The target was the GlcG protein of an unclassified Nocardioides, possibly just one domain of it. An antibody Fv was modelled against a site comprising a helical surface, a neighbouring strand and loops, and the tail that ends the target sequence.

Target: MLDSGGHLIVAERSDASPIGRFEIARGKAYGALALGMNSRAIMERSEVQPQFVASATAALDGRVIPVPGGVLLDDRNGRLVGAVGVSGDTSDNDESVAMEAIAAVGFIPRGAGT

Starting Fv: VH: QVQLQESGPGLVAPSQSLSITCTVSGFSLTKSAVNWVRQPPGKGLEWLGMIWKGGTTQYNSALKSRLSISKDNSKSQVFLKMNSLHTDDTARYYCARTGSYGSLYWGQGTTLTVSS VL: DIVLTQSPASLSASVGETVTITCRASGNIYNYFAWYQQKQGKSPQLLVYSASNLADGVPSRFSGSGSGTQYSLKINSLQPEDFGSYYCQHGQYFPLTFGGGTKLEIK

The two are predicted to dock like this:
């Protein structure tokens, strides 16, 4: 989980997870914050503008993972407060887990009805 | 193919409770959220709430005190309960699977009439 | 709550005409936005998701556009089967909300 400035607030990893999954989850969240959209939307943009997403990834020192699982979150007033990144399952499952977790604690995930 | 089928009592007296079952096929409740939406006769659409794949619920705050959404993943069923019915609760009730970007794929709906 | 202001509330047009229905959101919904068609006695059917993507099986004469708070549905070369009601919907904030609807009547 990252704050609105892209700083790590909390990380959680199961003991059996490959070590690279933290960096993937962080990249999903950081890329979402930096580009102002969930990592699913970044993936879809890469399908029509691959040069932009590649150039943005390079400019952000590789901290963009353009697959589902990075979700922006707002407070109840609609103010962006951070992003959650999840890795370790299918990308669709990672996204759903992120959105449900954000909603469960009273924040608004970007794409809340997803 | 994805299908949702609602089943309910049809006619209920005021002050009683509603229970509607949504039976789904072609997708898993462990992988998709399901919404409830109602439409009074000749009127627009009102979102009632949803249940996430992990079982977390979200309700329309205007109705939250009277609503309960639950599911049984093994039976592929989602349940809507609403207490303290009023004649204003007369509507067609839909369940809907969440699609991409918060879009909805709707069941056929079931009509509830609240009348004495 | 996000209020979706849909206009017009009713519309009468001839076959072959082009019509546009608009929907304005009271706050930014980041393209978590959909259009539905509902024929009398039937459930709503998805036409457009993510503001501009056609759902499977939807004729290409339908198109969605918009971003931020302003969204539109355009129907080119109106056909007799296009009459019915149209609803916009957002999926960004709780509660999910719908526009008031547009009843499209074919002359």
């Amino acid at each position: 989980m990252l704050d609105s400035g892209g700083h790590l607030i909390v990380a959680e990893r199961s003991d059996a997870s490959p070590i690279g999954r933290f960096e993937i989850a962080r990249g999903k969240a950081y890329g979402a914050l930096a580009l102002g959209m969930n990592s699913r939307a970044i993936m879809e943009r890469s399908e029509v503008q691959p040069q932009f997403v590649a150039s943005a990834t390079a400019a952000l020192d590789g901290r963009v993972i353009p697959v589902p699982g990075g979700v922006l979150l707002d407070d109840r007033n609609g103010r962006l407060v951070g992003a959650v990144g999840v890795s370790g399952d299918t990308s669709d499952n990672d996204e759903s887990v992120a959105m449900e977790a954000i909603a469960a604690v009273g924040f608004i995930p970007r794409g809340a009805g997803t | 193919q994805v299908q949702l089928q609602e089943s309910g009592p049809g006619l209920v007296a005021p002050s009683q409770s509603l229970s509607i079952t949504c039976t789904v096929s072609g997708f898993s409740l462990t992988k998709s959220a399901v919404n409830w939406v109602r439409q009074p006769p000749g009127k627009g659409l009102e979102w009632l709430g949803m249940i996430w794949k992990g079982g977390t619920t979200q309700y329309n705050s205007a109705l939250k005190s009277r609503l309960s959404i639950s599911k049984d993943n093994s039976k592929s069923q989602v349940f809507l309960k609403m207490n303290s019915l009023h004649t204003d609760d007369t509507a067609r009730y839909y369940c809907a699977r969440t699609g991409s970007y918060g879009s909805l794929y709707w069941g056929q709906g079931t009509t509830l009439t609240v009348s004495s | 709550d996000i209020v979706l202001t849909q206009s017009p509330a009713s519309l009468s047009a001839s076959v072959g005409e082009t019509v546009t229905i608009t929907c304005r959101a009271s706050g930014n919904i980041y393209n978590y936005f959909a259009w539905y068609q509902q024929k009398q006695g039937k459930s709503p059917q998805l036409l457009v998701y993510s503001a501009s993507n056609l759902a499977d099986g939807v004729p290409s004469r339908f198109s969605g556009s918009g971003s931020g708070t302003q969204y539109s549905l355009k129907i080119n070369s109106l056909q007799p089967e296009d009459f019915g009601s149209y609803y916009c919907q957002h999926g960004q904030y709780f509660p999910l909300t719908f526009g008031g609807g547009t009843k499209l009547e074919i002359k």

The structures and the effect of every mutation were computed predictions, with nothing measured. Numbering is sequential along each chain; binder residues are marked VH or VL, and unmarked ones belong to the target.

At the start, CDR-H2 lay against the helix bearing Glu100, while CDR-L1, CDR-L3 and CDR-H3 gathered around the tail, from Ile108 to Thr114.

## Candidate 1: CDR-H2 and CDR-L1

VH Thr56→Ile, VL Tyr30→Asn and VL Tyr32→Ile together scored far below the starting baseline. The threonine hydroxyl had hydrogen-bonded to Glu100, both tyrosines had rested against Arg110, and VL Tyr32 had also bonded to Asn38. Isoleucine side chains can make neither bond, but no reliable pose emerged, and the loss could not be assigned to one mutation.

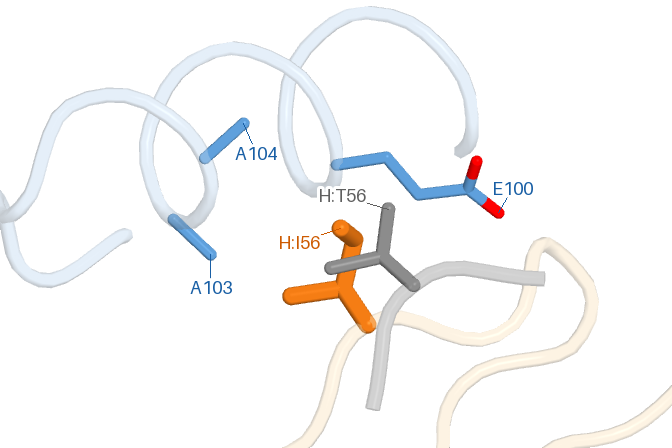
VH Thr56→Ile is shown with the old side chain gray, the new one orange, and target Glu100, Ala103 and Ala104 blue. Only one of the repeated predictions is pictured each time, with dashes for its possible hydrogen bonds; the discussion ignores those that don't recur across predictions.

## Candidate 2: CDR-H3, CDR-L1 and CDR-L3

Combining VH Tyr101→Phe, VL Tyr30→Arg and VL Leu96→Arg was computed to be strongly unfavorable. VH Tyr101 had hydrogen-bonded to Glu44, and VL Leu96 had covered Gly113. The complex could not be placed with confidence, so the missing hydroxyl, a positive charge beside Arg110 and crowding of the tail all remained possible causes.

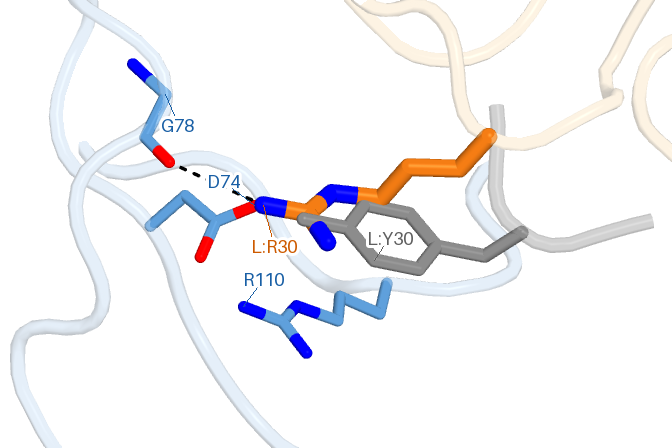
VL Tyr30→Arg is shown with target Asp74, Gly78 and Arg110.

## Candidate 3: VL 53

VL Asn53→Lys, in CDR-L2, scored above the baseline and was carried forward. The asparagine had made no consistent contact, whereas lysine formed a salt bridge with Glu44. Its length and positive charge probably let it use a carboxylate beyond the shorter amide's reach.

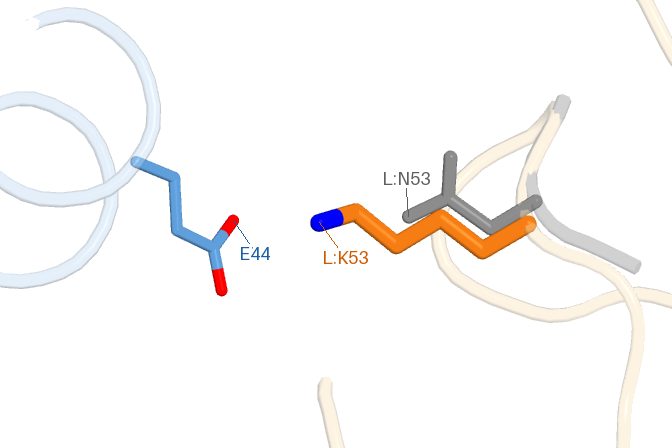
VL Asn53→Lys appears beside target Glu44.

## Candidate 4: VH 102

In CDR-H3, VH Gly102→Arg was computed to be unfavorable. The glycine backbone had hydrogen-bonded to Thr114; arginine bonded to the Pro109 backbone instead. VH Thr98 lost its hold on Gly113 and Thr114, and VH Tyr101 left Arg40, suggesting that fitting the long side chain disturbed this loop's existing contacts.

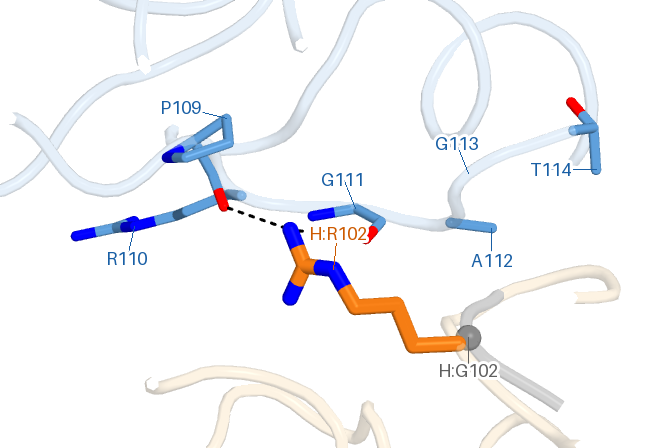
VH Gly102→Arg is drawn with the target tail from Pro109 to Thr114.

## Candidate 5: VL 93

With VL Tyr93→His in CDR-L3, the Fv scored below the baseline. Tyrosine had hydrogen-bonded to Asp74 while lying against Gly78 and Ile108. Histidine, apparently too short to do the same, only grazed Asp74, Arg110 and Gly111. VL Phe94 gained contact with Pro109, but VH hydrogen bonds to Ser96 and the tail disappeared.

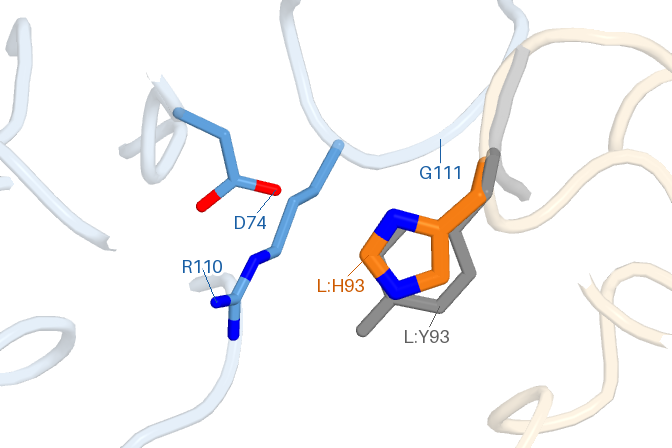
VL Tyr93→His is shown near target Asp74, Arg110 and Gly111, with the old binder laid onto the new pose.

## Candidate 6: VL 92

Next door, VL Gln92→Arg scored far below the baseline. Glutamine had hydrogen-bonded to the backbone of Pro109 and Gly111 and leaned on Arg110, while its own backbone paired with Ala112. The mutant gave no trustworthy pose. An amide both donates and accepts hydrogen bonds; arginine's side chain only donates, and may also have been repelled by Arg110.

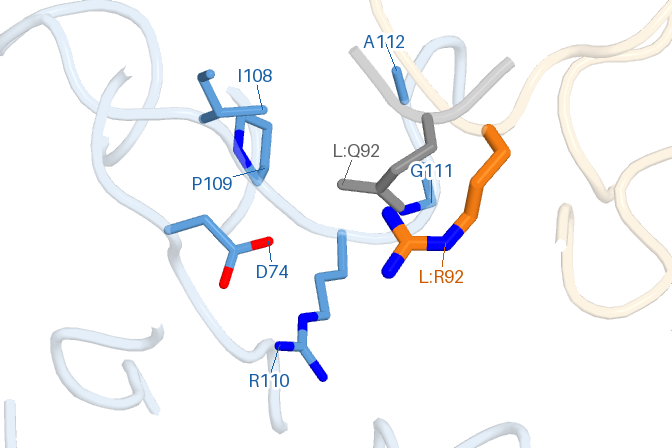
VL Gln92→Arg appears with target Asp74 and Ile108 through Ala112.

## Candidate 7: VL 94

VL Phe94→Val, also in CDR-L3, was computed to be highly unfavorable. The ring had sat against Ala112, which valine scarcely reached. Hydrogen bonds to Ser96, Pro109 and Thr114 were lost elsewhere, although VL Tyr30 gained one to Arg110. The ring's bulk probably helped seat the tail in a way that a small hydrophobic group could not.

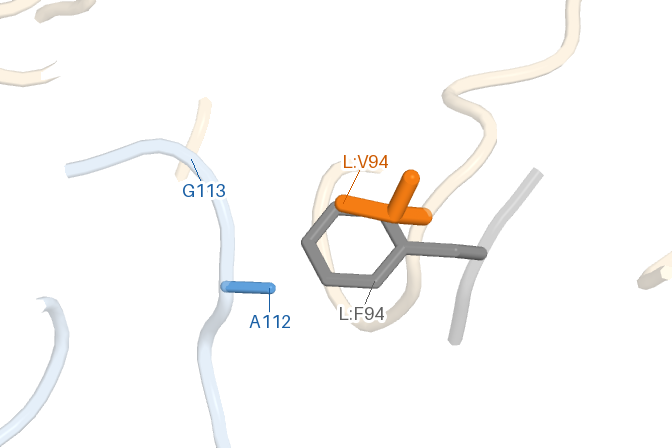
VL Phe94→Val is shown beside target Ala112 and Gly113.

## Candidate 8: VL 30

On its own, VL Tyr30→Asn scored about level with the baseline and was not kept. The pose shifted, and this CDR-L1 position exchanged its packing against Arg110 for glancing contact with Gly36, Met37 and Ala41. VH gained contacts with Ala103 and Ala112 while losing others, perhaps in compensation. This suggested that candidate 1's decline involved its other mutations.

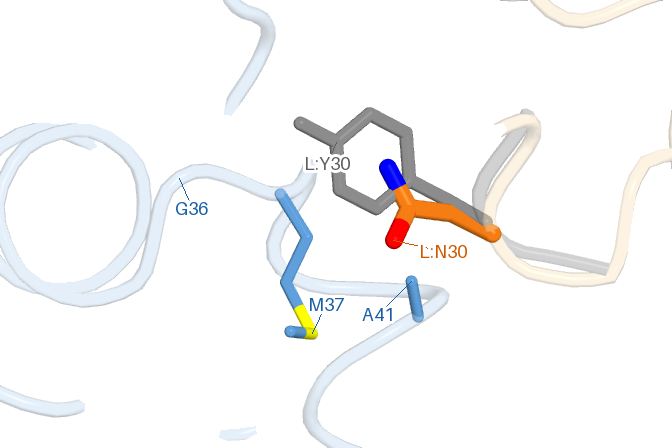
VL Tyr30→Asn is drawn near target Gly36, Met37 and Ala41, with the old binder superimposed on the new pose.

## Candidate 9: VL 32

VL Tyr32→Ser, in the same loop, was computed to be unfavorable. Tyrosine had bonded to Asn38 and lain across Arg110 and Gly111, whereas serine merely brushed Gly111 and Ala112. Nearby hydrogen bonds to the tail also rearranged. A hydroxyl seemed insufficient without the ring to extend it and supply packing.

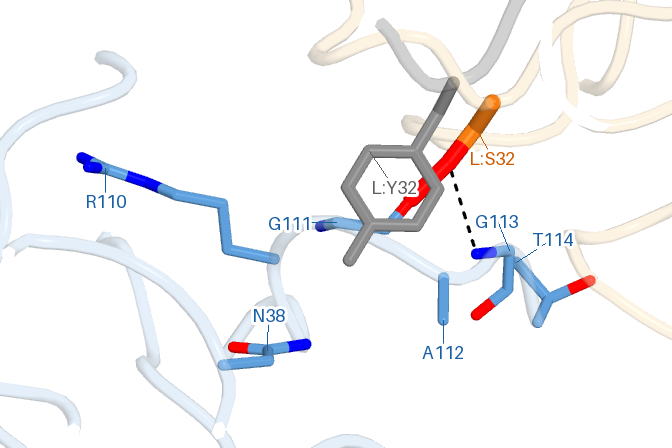
VL Tyr32→Ser appears with target Asn38 and Arg110 through Thr114.

## Candidate 10: VH 98

The CDR-H3 mutation VH Thr98→His scored far below the baseline. Threonine had hydrogen-bonded to the Gly113 backbone and nestled against Thr114. An imidazole may have been too bulky so near the tail's end, though there was no dependable pose to confirm this.

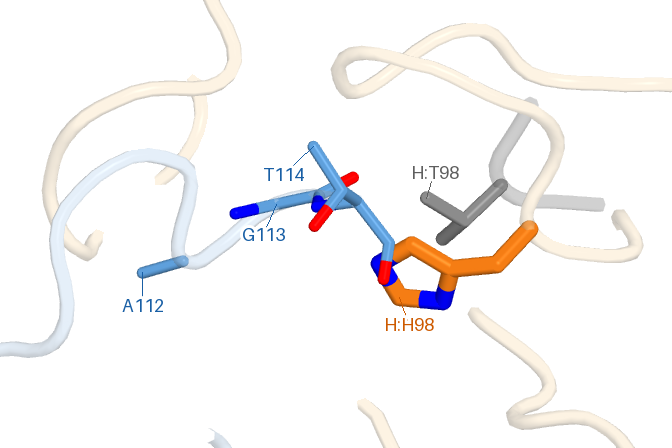
VH Thr98→His is shown with target Ala112, Gly113 and Thr114.

## Candidate 11: CDR-H2, CDR-H3 and CDR-L3

Together, VH Trp52→Phe, VH Leu104→Phe and VL Gly91→Glu were computed to be roughly neutral, and the baseline stood. The smaller ring at VH 52 kept Glu100 and Ala103 but gave up Met99; neither residue at VH 104 made lasting contact. VL Glu91 retained the backbone bonds to Ala112 and Gly113 and added packing against Gly113.

Elsewhere, VH Gln58 bonded to the Ala103 backbone and VL Tyr32 reached Thr114, possibly offsetting the loss of CDR-H3 hydrogen bonds to the tail.

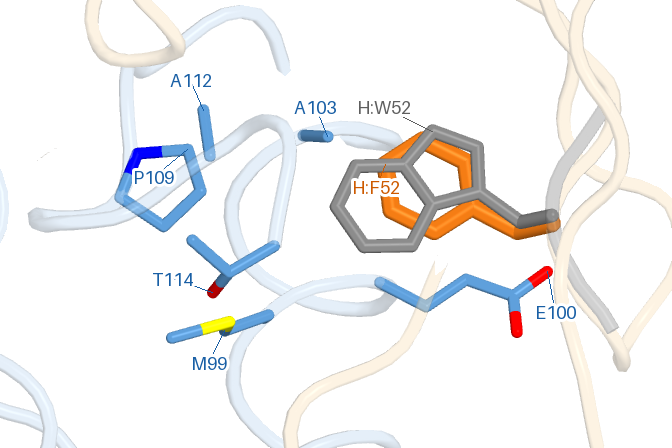
VH Trp52→Phe is drawn with target residues including Met99, Glu100 and Ala103.

## Candidate 12: VH 55

VH Gly55→Ser, in CDR-H2, scored much the same as the baseline and was not retained. Both residues hydrogen-bonded to Glu100 through their backbone, which likely explained why a small side chain mattered little.

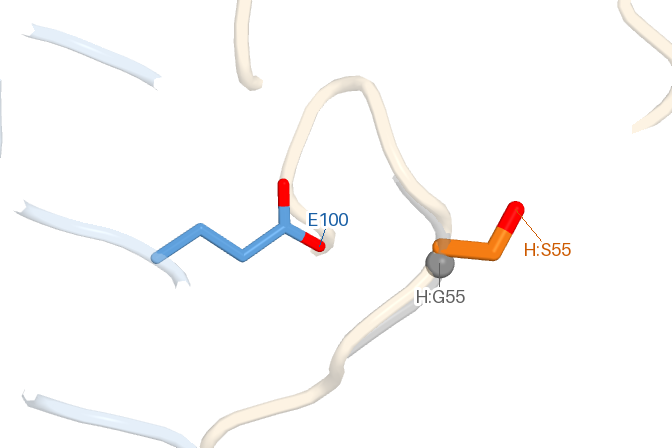
VH Gly55→Ser appears beside target Glu100.

## Candidate 13: CDR-H1, CDR-H2 and CDR-L3

VH Ala33→Asn with VH Trp52→Phe and VL Gly91→Glu was computed to be favorable and became the baseline. VH Asn33 lightly touched Thr114, where alanine had made no steady contact. The other two mutations behaved as in candidate 11, and the gains at VH Gln58 and VL Tyr32 recurred. VH Thr98 lost its bond to Gly113, and VH Tyr101 released Glu44.

The difference from candidate 11 lay in adding VH Asn33 and retaining VH Leu104. Either could have mattered, and the contacts did not clearly explain the gain.

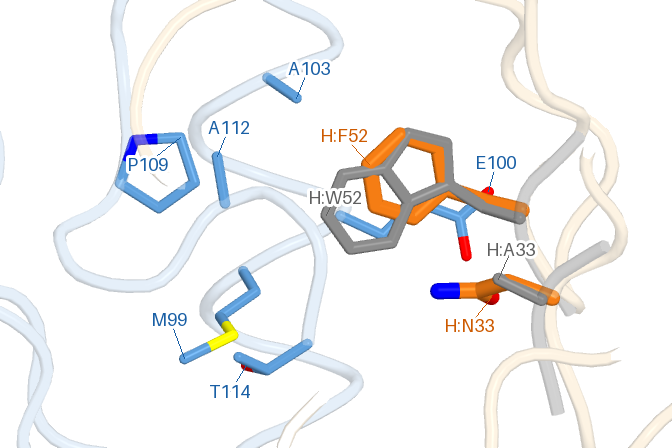
VH Trp52→Phe and VH Ala33→Asn are shown with target residues including Glu100, Ala103 and Thr114.

## Candidate 14: VH 102

VH Gly102→Arg, made on this baseline, scored above it and was kept. Glycine had by now only skimmed Gly113 and Thr114; arginine likewise just grazed Thr114, while VL Glu91 gained packing there. Unlike in candidate 4, the CDR-H3 hydrogen bonds to the tail were already gone, so arginine may have had less to disrupt. Its slight direct contact left the benefit largely unexplained.

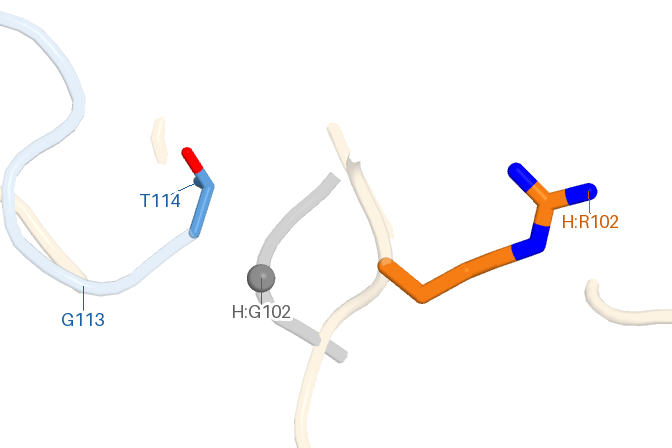
VH Gly102→Arg is drawn beside target Gly113 and Thr114.

## Candidate 15: CDR-H1, CDR-H2 and CDR-L3

VH Asn33→Gln, VH Phe52→Gln and VL Tyr93→Gly jointly scored far below the baseline. They lengthened the amide near Thr114, removed the ring against Glu100 and Ala103, and deleted the side chain spanning Asp74, Gly78 and Ile108. No convincing pose remained. Lost aromatic packing was a plausible cause, but the mutations' effects could not be separated.

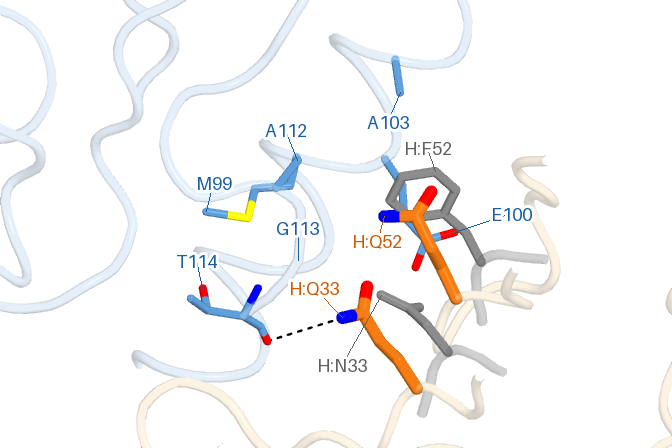
VH Phe52→Gln and VH Asn33→Gln appear with target residues including Glu100, Ala103 and Thr114.

## What the predictions favored

Candidate 14 was the best design and scored far above the start. It carried VH Ala33→Asn, VH Trp52→Phe, VH Gly102→Arg, VL Asn53→Lys and VL Gly91→Glu.

Final Fv: VH: QVQLQESGPGLVAPSQSLSITCTVSGFSLTKSNVNWVRQPPGKGLEWLGMIFKGGTTQYNSALKSRLSISKDNSKSQVFLKMNSLHTDDTARYYCARTGSYRSLYWGQGTTLTVSS VL: DIVLTQSPASLSASVGETVTITCRASGNIYNYFAWYQQKQGKSPQLLVYSASKLADGVPSRFSGSGSGTQYSLKINSLQPEDFGSYYCQHEQYFPLTFGGGTKLEIK

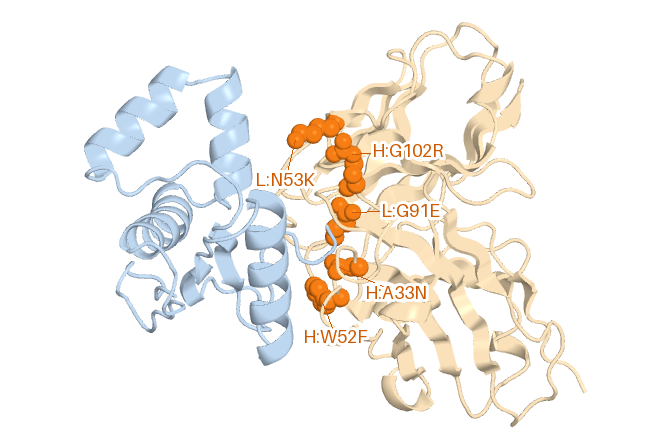
The final complex is shown with the target pale blue, the binder pale orange, and side chains differing from the start as orange spheres.

The predictions favored holding the target's tail by its backbone, using the main chain of VL 91 and a glutamine at VL 92. Around these they preferred large aromatics: VL Tyr32 reaching Asn38, VL Tyr93 reaching Asp74, and VL Phe94 against Ile108 and Ala112. On the helical surface, the favored design held Glu100 through the backbone of VH 54 to 56 and the VH Thr56 hydroxyl, kept a ring at VH 52, and paired Glu44 with lysine at VL 53.

VL 30 tolerated asparagine and VH 55 serine, while arginine at VH 102 was favored only after candidate 13's mutations. The predictions argued against shrinking the aromatics at VL 32, 93 and 94, putting arginine at VL 92, or placing histidine at VH 98 beside the tail's end.